User: How does a small protein grip a site that offers an extended backbone, greasy side chains and charged groups side by side? The target is a bacterial reactive intermediate/imine deaminase, and the binder is a 93-residue minibinder.

Target sequence: MARPGSSGLARVILFLSGQIGNVPGTRQLADTGIAGQTRQALDNITAVLTSAGSSLDRAVKCTVFLADIKDYAAMNIVYATYFPKDPPARSMVAGSGLALGARVEIECLAVAGS

Starting binder: SDRVHERLSDNVEIVRFGRAGDRLEVWARRRAPSPNAPPPPDAVRVEIDELSPDRWELRFRFRTADGRTERVLVEVRRDGPDRFTPTILSRSQ

This is the structural model for those sequences.
């Protein structure tokens, strides 16, 4: 079915390394609490996507890793504000051992291009 | 558990392939080099070009641990309903 030379632009997929709520460019978490860390992680994701020519509303799947499942509700309150329309598919994993002792890590996949 | 189809670097790998209708789906992963390092603040970019219904060309671009940009060209062939075979054709920095 492919027609070389007649195809449109190639599909571009962006795989982001899981992001935590660190202050950009540092090893310091922006907040001790789950809400602030979730906000910063999603802001970090937004920055990566923007620099790669995409945007948060072009994310198609995200996986949320929690250090403690008890943080789910507080995390989700913040998370939902970043995806008011057509949220990406989401998976959730709970366990210990996130980088820098973070309470949340979020790994997203997004599309780029027209 | 995840199955690694191809390792592109020490911390970048193709995890699996799949189909959504006629489209190839690709899952890749970048892991942090250690639990005491912040995650890399960048994306693994994959350009997917369909050559035929059962063949694709994938152009990966990502940063290596030493800060250089690596480009990996991978051909993917579909050998069955859920079987995909990647072949690395070239690497460059």

Advisor: It has to satisfy backbone hydrogen bonds, cover nonpolar surface and accommodate charges all at once. Initially, binder residues 43 to 48 form a strand alongside the target's strand from Arg11 to Leu16. Every structure and binding outcome here is computed rather than measured.

User: Binder Trp27 rests against target Lys61 and Leu109, and binder Arg30 against target Ser17. How does tryptophan 27 to aspartate, with arginine 30 to proline, look for binding?

Advisor: Poor; predicted binding deteriorates. The binder docks differently, with Asp27 making no lasting contact and Pro30 lying on target Phe15. Neither replacement can be blamed individually, and the starting design remains the running best.

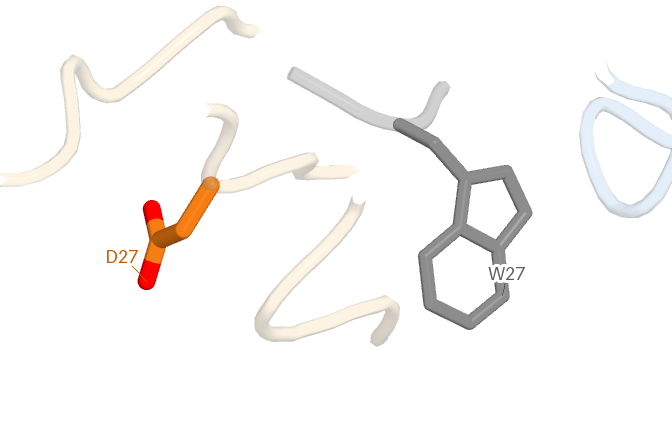
Tryptophan 27 to aspartate, overlaid on the new pose, with the old side chain gray and the new one orange; target residues, blue in close-ups, are too distant to appear. Each close-up shows one of several predicted models, with close polar atoms joined by dashes; the text follows the consensus of the predictions, so the two can differ.

User: Binder Val26 grazes target Phe15, while Pro53 has no regular partner. Does valine 26 to leucine, with proline 53 to aspartate, compromise binding relative to the running best?

Advisor: Yes, severely, in the prediction. No reliable binding arrangement emerges. Such sparse original contacts don't explain this, though the binder's own shape may be disturbed.

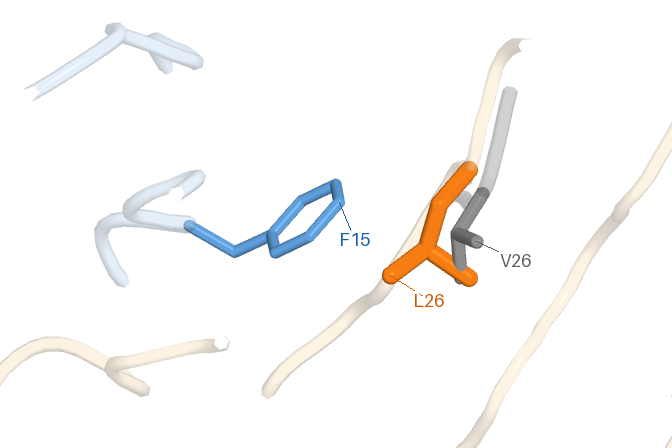
Valine 26 to leucine, overlaid on the earlier pose beside target Phe15.

User: Binder Val46 pairs its backbone with target Ile13 and touches target Phe15. Binder Ile48 both pairs with and leans on target Arg11. Categorise valine 46 to leucine plus isoleucine 48 to aspartate: affinity-enhancing, affinity-reducing or affinity-neutral.

Advisor: Strongly affinity-reducing, as modelled, with no dependable pose. Valine and isoleucine branch near the backbone and favor strands, so losing both may undermine the pairing.

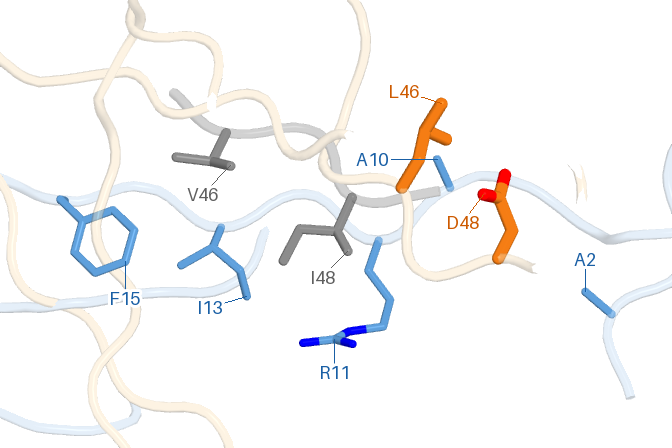
Valine 46 to leucine and isoleucine 48 to aspartate, overlaid on the earlier pose near target Arg11, Ile13 and Phe15.

User: Neither Leu51 nor Pro53 of the binder consistently touches the target. Can leucine 51 to methionine, with proline 53 to tryptophan, be regarded as beneficial for engagement?

Advisor: No, it is predicted to be highly detrimental, and the binder's placement becomes uncertain. Contacts offer no explanation. Both mutants lacking Pro53 fare badly, hinting at a structural role, but each carries another replacement.

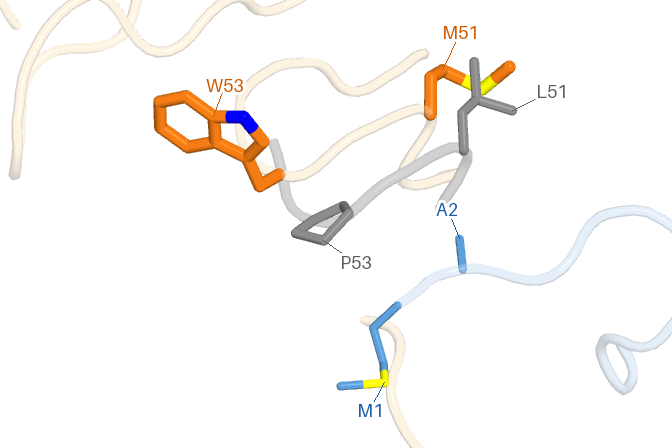
Leucine 51 to methionine and proline 53 to tryptophan, overlaid on the earlier pose near target Met1 and Ala2.

User: Binder Arg23 presses against target Arg11, and binder Ala43 sits on target Leu14 and Leu16. Is arginine 23 to glycine, with alanine 43 to valine, harmful or helpful?

Advisor: Helpful, according to the prediction, and this becomes the running best. Gly23 makes no lasting contact, while Val43 keeps both leucines and reaches target Ala52. Binder Val26 and Val44 also settle against target Phe15. Relief of repulsion between the arginines and fuller nonpolar packing are both plausible causes.

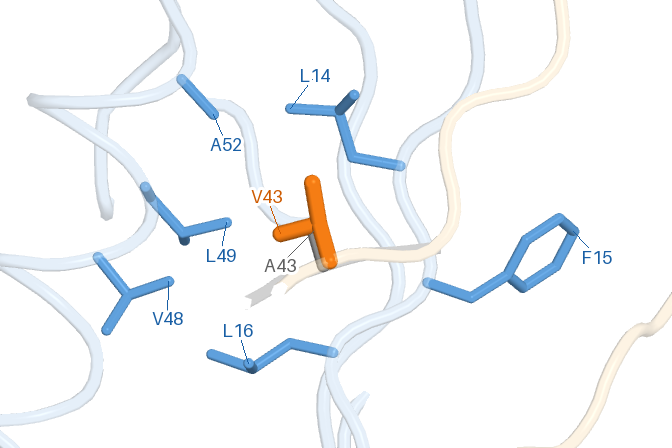
Alanine 43 to valine among target Leu14, Leu16, Val48 and Ala52.

User: Binder Ala37 skims target Ala99 and Leu100, and binder Glu50 skims target Ser7 to Leu9. How does alanine 37 to proline, with glutamate 50 to isoleucine, look?

Advisor: Very poor; modelled binding deteriorates sharply, leaving no trustworthy pose. Proline may constrain its loop, or isoleucine may suit a polar setting badly; the pair can't be separated.

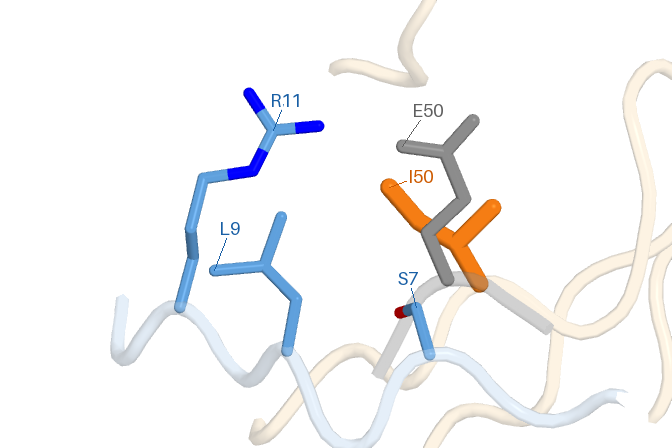
Glutamate 50 to isoleucine near target Ser7, Leu9 and Arg11.

User: Binder Glu57 has no stable target contact. Does glutamate 57 to arginine compromise binding?

Advisor: No, it roughly matches the running best in predicted binding, and is not kept. Arg57 finds no partner either, which probably explains the tolerance for reversed charge. Binder Val26 slips off target Phe15 at no evident cost.

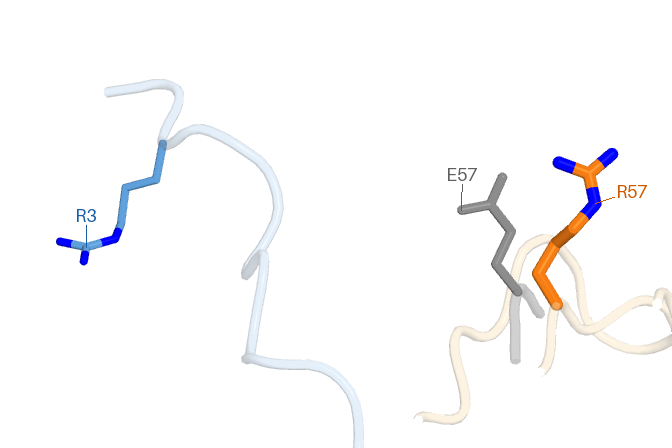
Glutamate 57 to arginine, shown with target Arg3.

User: Binder Ala28 lies on target Phe15, and binder Asn36 makes a backbone hydrogen bond with target Arg27. How would you categorise alanine 28 to lysine plus asparagine 36 to aspartate?

Advisor: About affinity-neutral in the model, so the running best stands. Lys28 only brushes Phe15, Asp36 loses the hydrogen bond, and binder Val43 leaves target Ala52. Gains may offset this: binder Arg30 forms a salt bridge with target Glu105, and binder Pro38 meets target Ile20 and Asn22.

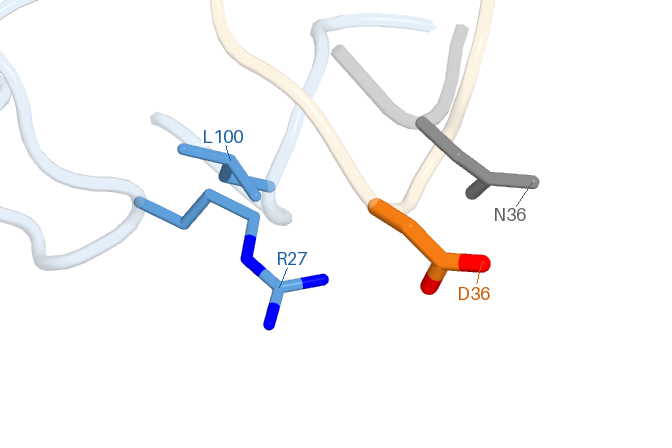
Asparagine 36 to aspartate beside target Arg27 and Leu100.

User: Take binder Ala37 again, lightly touching target Ala99 and Leu100. Can alanine 37 to lysine be regarded as beneficial?

Advisor: No, the prediction makes it highly detrimental. Lys37 grazes target Arg27, while binder Val26 loses its packing on target Phe15, and binder Val46 on target Ile13. Like charges may repel, although such a light contact hardly explains so large a drop.

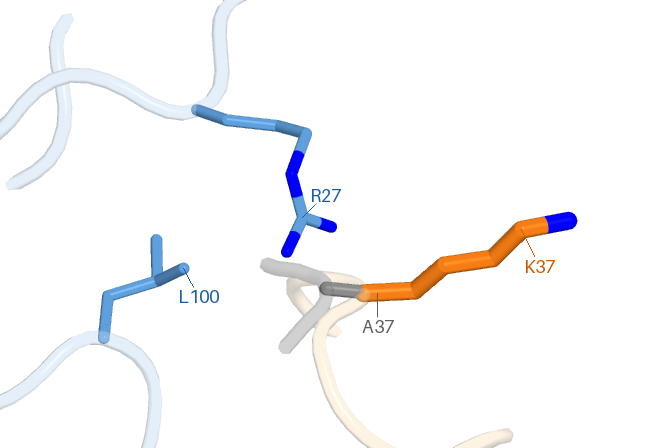
Alanine 37 to lysine near target Arg27 and Leu100.

User: Binder Trp27 still rests on target Lys61 and Leu109. Is tryptophan 27 to aspartate, on its own, harmful or helpful?

Advisor: Helpful, the model suggests, making this the running best. Asp27 only brushes target Phe15 and Lys61. A small acid may suit the lysine's surroundings better than a bulky ring, though no salt bridge appears. The earlier mutant with Asp27 also carried Pro30 and lacked Gly23 and Val43, so context seems to matter.

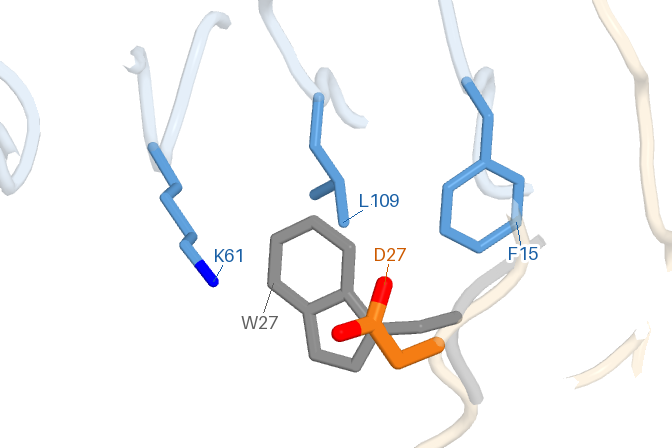
Tryptophan 27 to aspartate with target Phe15, Lys61 and Leu109.

User: Binder Arg45 spans target Val12 and Leu14, and binder Ile48 pairs with the backbone of target Arg11. How does arginine 45 to isoleucine, with isoleucine 48 to leucine, look?

Advisor: Very poor; computed binding deteriorates greatly. Leu48 keeps the backbone bond, but Ile45 reaches only Leu14. The pose shifts, with binder Pro41 and Asp42 bonding to target Ser17 as binder residues 35 to 38 release target Arg27 and Leu100. Shorter reach at 45 may contribute, though Leu48 could too.

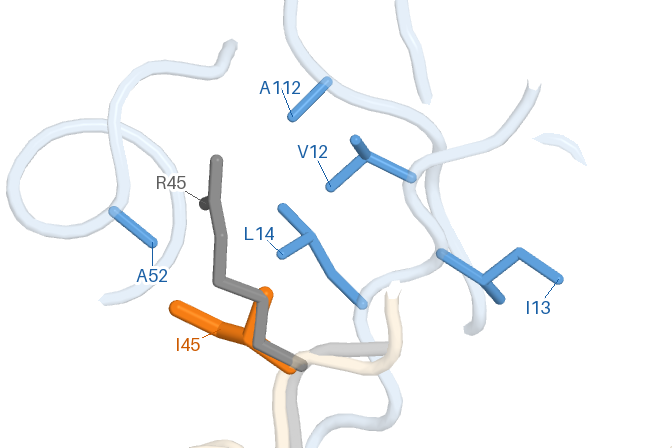
Arginine 45 to isoleucine beside target Val12, Ile13 and Leu14.

User: Binder Ala28 touches target Phe15, and binder Arg30 touches target Ser17. Does alanine 28 to valine, with arginine 30 to proline, compromise binding?

Advisor: No, it's a predicted improvement and the new running best. Val28 stays on Phe15, and Pro30 covers both Phe15 and Ser17. The pose shifts, again trading the loop's hold on target Arg27 and Leu100 for bonds to Ser17. Since the previous mutant makes that trade too, compact nonpolar packing around Phe15 is the likelier cause, with neither replacement creditable alone.

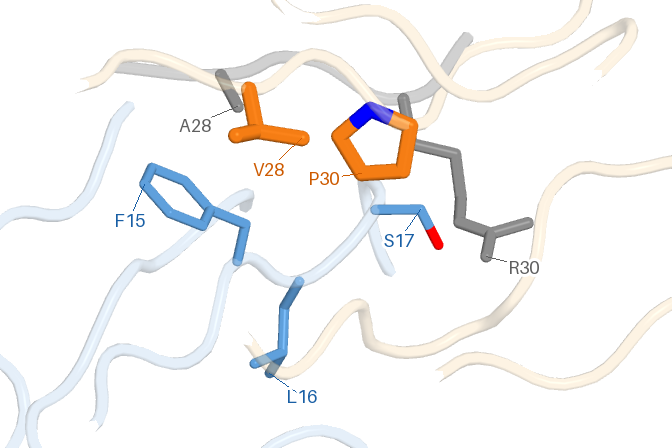
Alanine 28 to valine and arginine 30 to proline against target Phe15, Leu16 and Ser17.

User: With binder Arg45 lying across target Val12 and Leu14, how would you categorise arginine 45 to aspartate?

Advisor: Strongly affinity-reducing, by prediction, with no credible pose. Arginine's long hydrocarbon stem can apparently cover both nonpolar residues. Aspartate, like isoleucine, is shorter, and it would also bring its charge close to them.

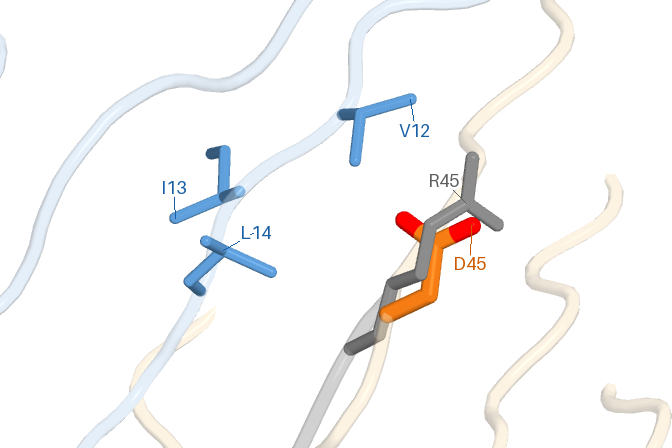
Arginine 45 to aspartate, overlaid on the earlier pose by target Val12, Ile13 and Leu14.

User: Binder Ala20 has no regular contact, while binder Pro30 covers target Phe15 and Ser17. Can alanine 20 to aspartate, with proline 30 to tryptophan, be regarded as beneficial?

Advisor: No, it is expected to be detrimental. Asp20 merely skims target Arg11, and Trp30 keeps Ser17 but loses Phe15. The large ring may fit less snugly than proline, though Asp20 could share the blame.

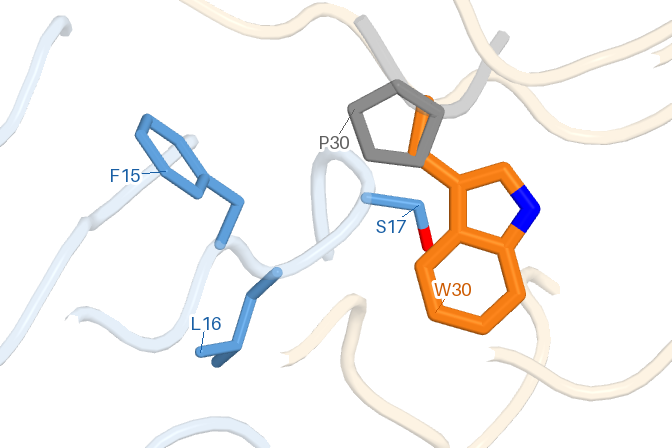
Proline 30 to tryptophan near target Phe15, Leu16 and Ser17.

User: Binder Asp22 has no steady partner, and binder Ile48 bonds to and rests on target Arg11. Is aspartate 22 to tryptophan, with isoleucine 48 to tyrosine, harmful or helpful?

Advisor: Harmful, as computed. Trp22 grazes Arg11, and Tyr48 retains the backbone bond without the packing. Binder Leu24 loses its hydrogen bond to Arg11, and binder Val46 its packing on target Ile13. Two aromatic rings may crowd this end of the interface.

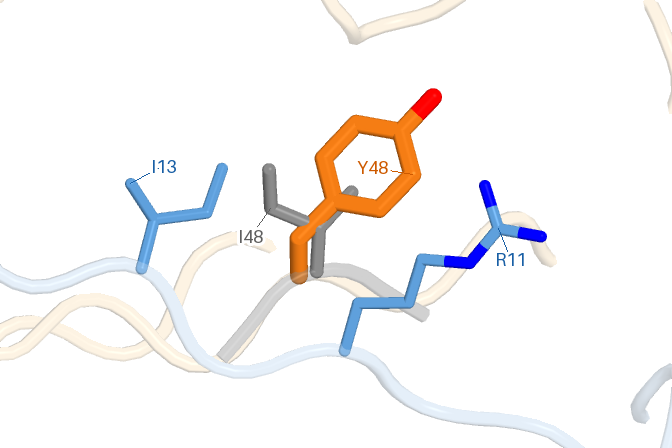
Isoleucine 48 to tyrosine beside target Arg11 and Ile13.

User: Binder Glu47 sits against target Ala10 and Val12. How does glutamate 47 to tyrosine look?

Advisor: Very poor; predicted binding falls steeply. The binder adopts another pose, where Tyr47 has no lasting contact. A rigid ring probably cannot lie where the slender, flexible glutamate does, and the lost charge may matter too.

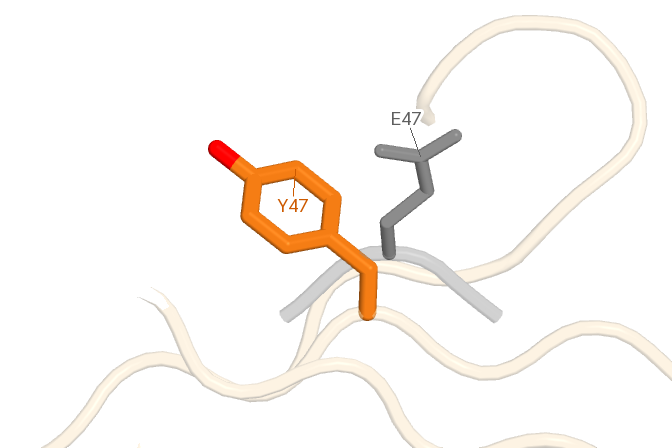
Glutamate 47 to tyrosine, overlaid on the new pose, with no target residue near enough to draw.

User: Binder Val46 pairs with target Ile13 and nestles against both it and Phe15. Binder Glu50 now forms a salt bridge with target Arg3. Does valine 46 to tyrosine, with glutamate 50 to threonine, compromise binding?

Advisor: Yes, heavily, in the model. Tyr46 holds Ile13 but loses Phe15, and Thr50 gives up the salt bridge, only skimming target Gly5 to Ser7. Binder Asp42 also leaves target Val48, and binder Glu47 leaves target Ala10. Either replacement could be responsible.

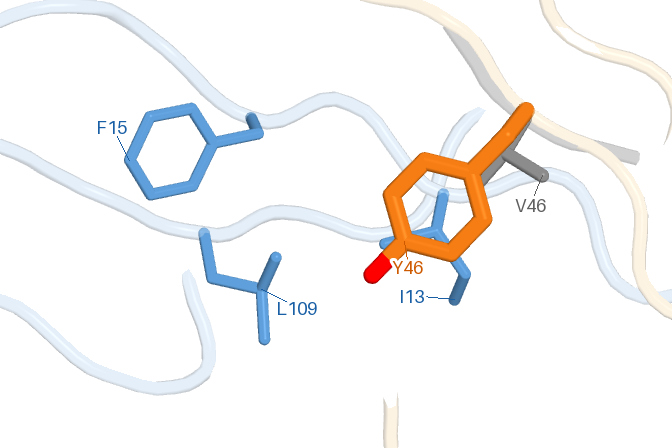
Valine 46 to tyrosine among target Ile13, Phe15 and Leu109.

User: Which design comes out best overall?

Advisor: The one carrying Gly23, Asp27, Val28, Pro30 and Val43. Its predicted binding is far better than the starting design's, and its interface is modelled with confidence.

Final binder: SDRVHERLSDNVEIVRFGRAGDGLEVDVRPRAPSPNAPPPPDVVRVEIDELSPDRWELRFRFRTADGRTERVLVEVRRDGPDRFTPTILSRSQ

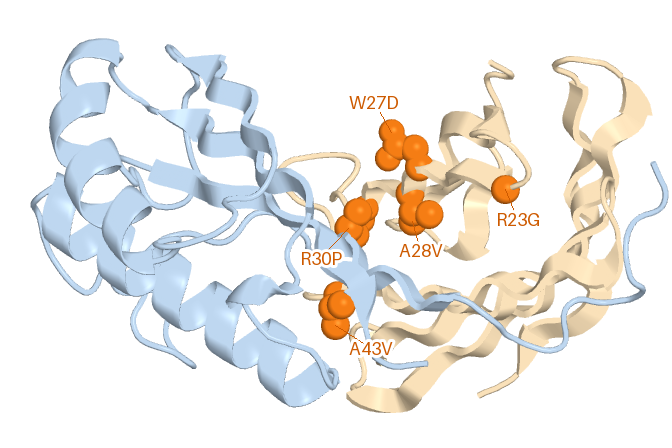
The final complex, with the target pale blue, the binder pale orange and the changed side chains as orange spheres.

User: So what does this target want from a binder?

Advisor: The predictions favor strand pairing, with binder Asp42, Val44, Val46 and Ile48 bonding to the backbone of target Ser17, Phe15, Ile13 and Arg11, respectively. Along that strand, they favor branched nonpolar side chains at 43, 46 and 48, long Arg45 across target Val12 and Leu14, and flexible Glu47 over target Ala10 and Val12. Compact Val28 and Pro30 cover target Phe15, while salt bridges join binder Arg31 to target Glu107 and binder Glu50 to target Arg3.

They also favor aspartate over tryptophan at binder position 27 in this context. They disfavor shortening Arg45, tyrosine at 47 and lysine at 37. On the weaker evidence of paired replacements, they argue against positive charge beside target Arg11, bulky aromatics at 30, 46 or 48, and losing binder Pro53 or Glu50.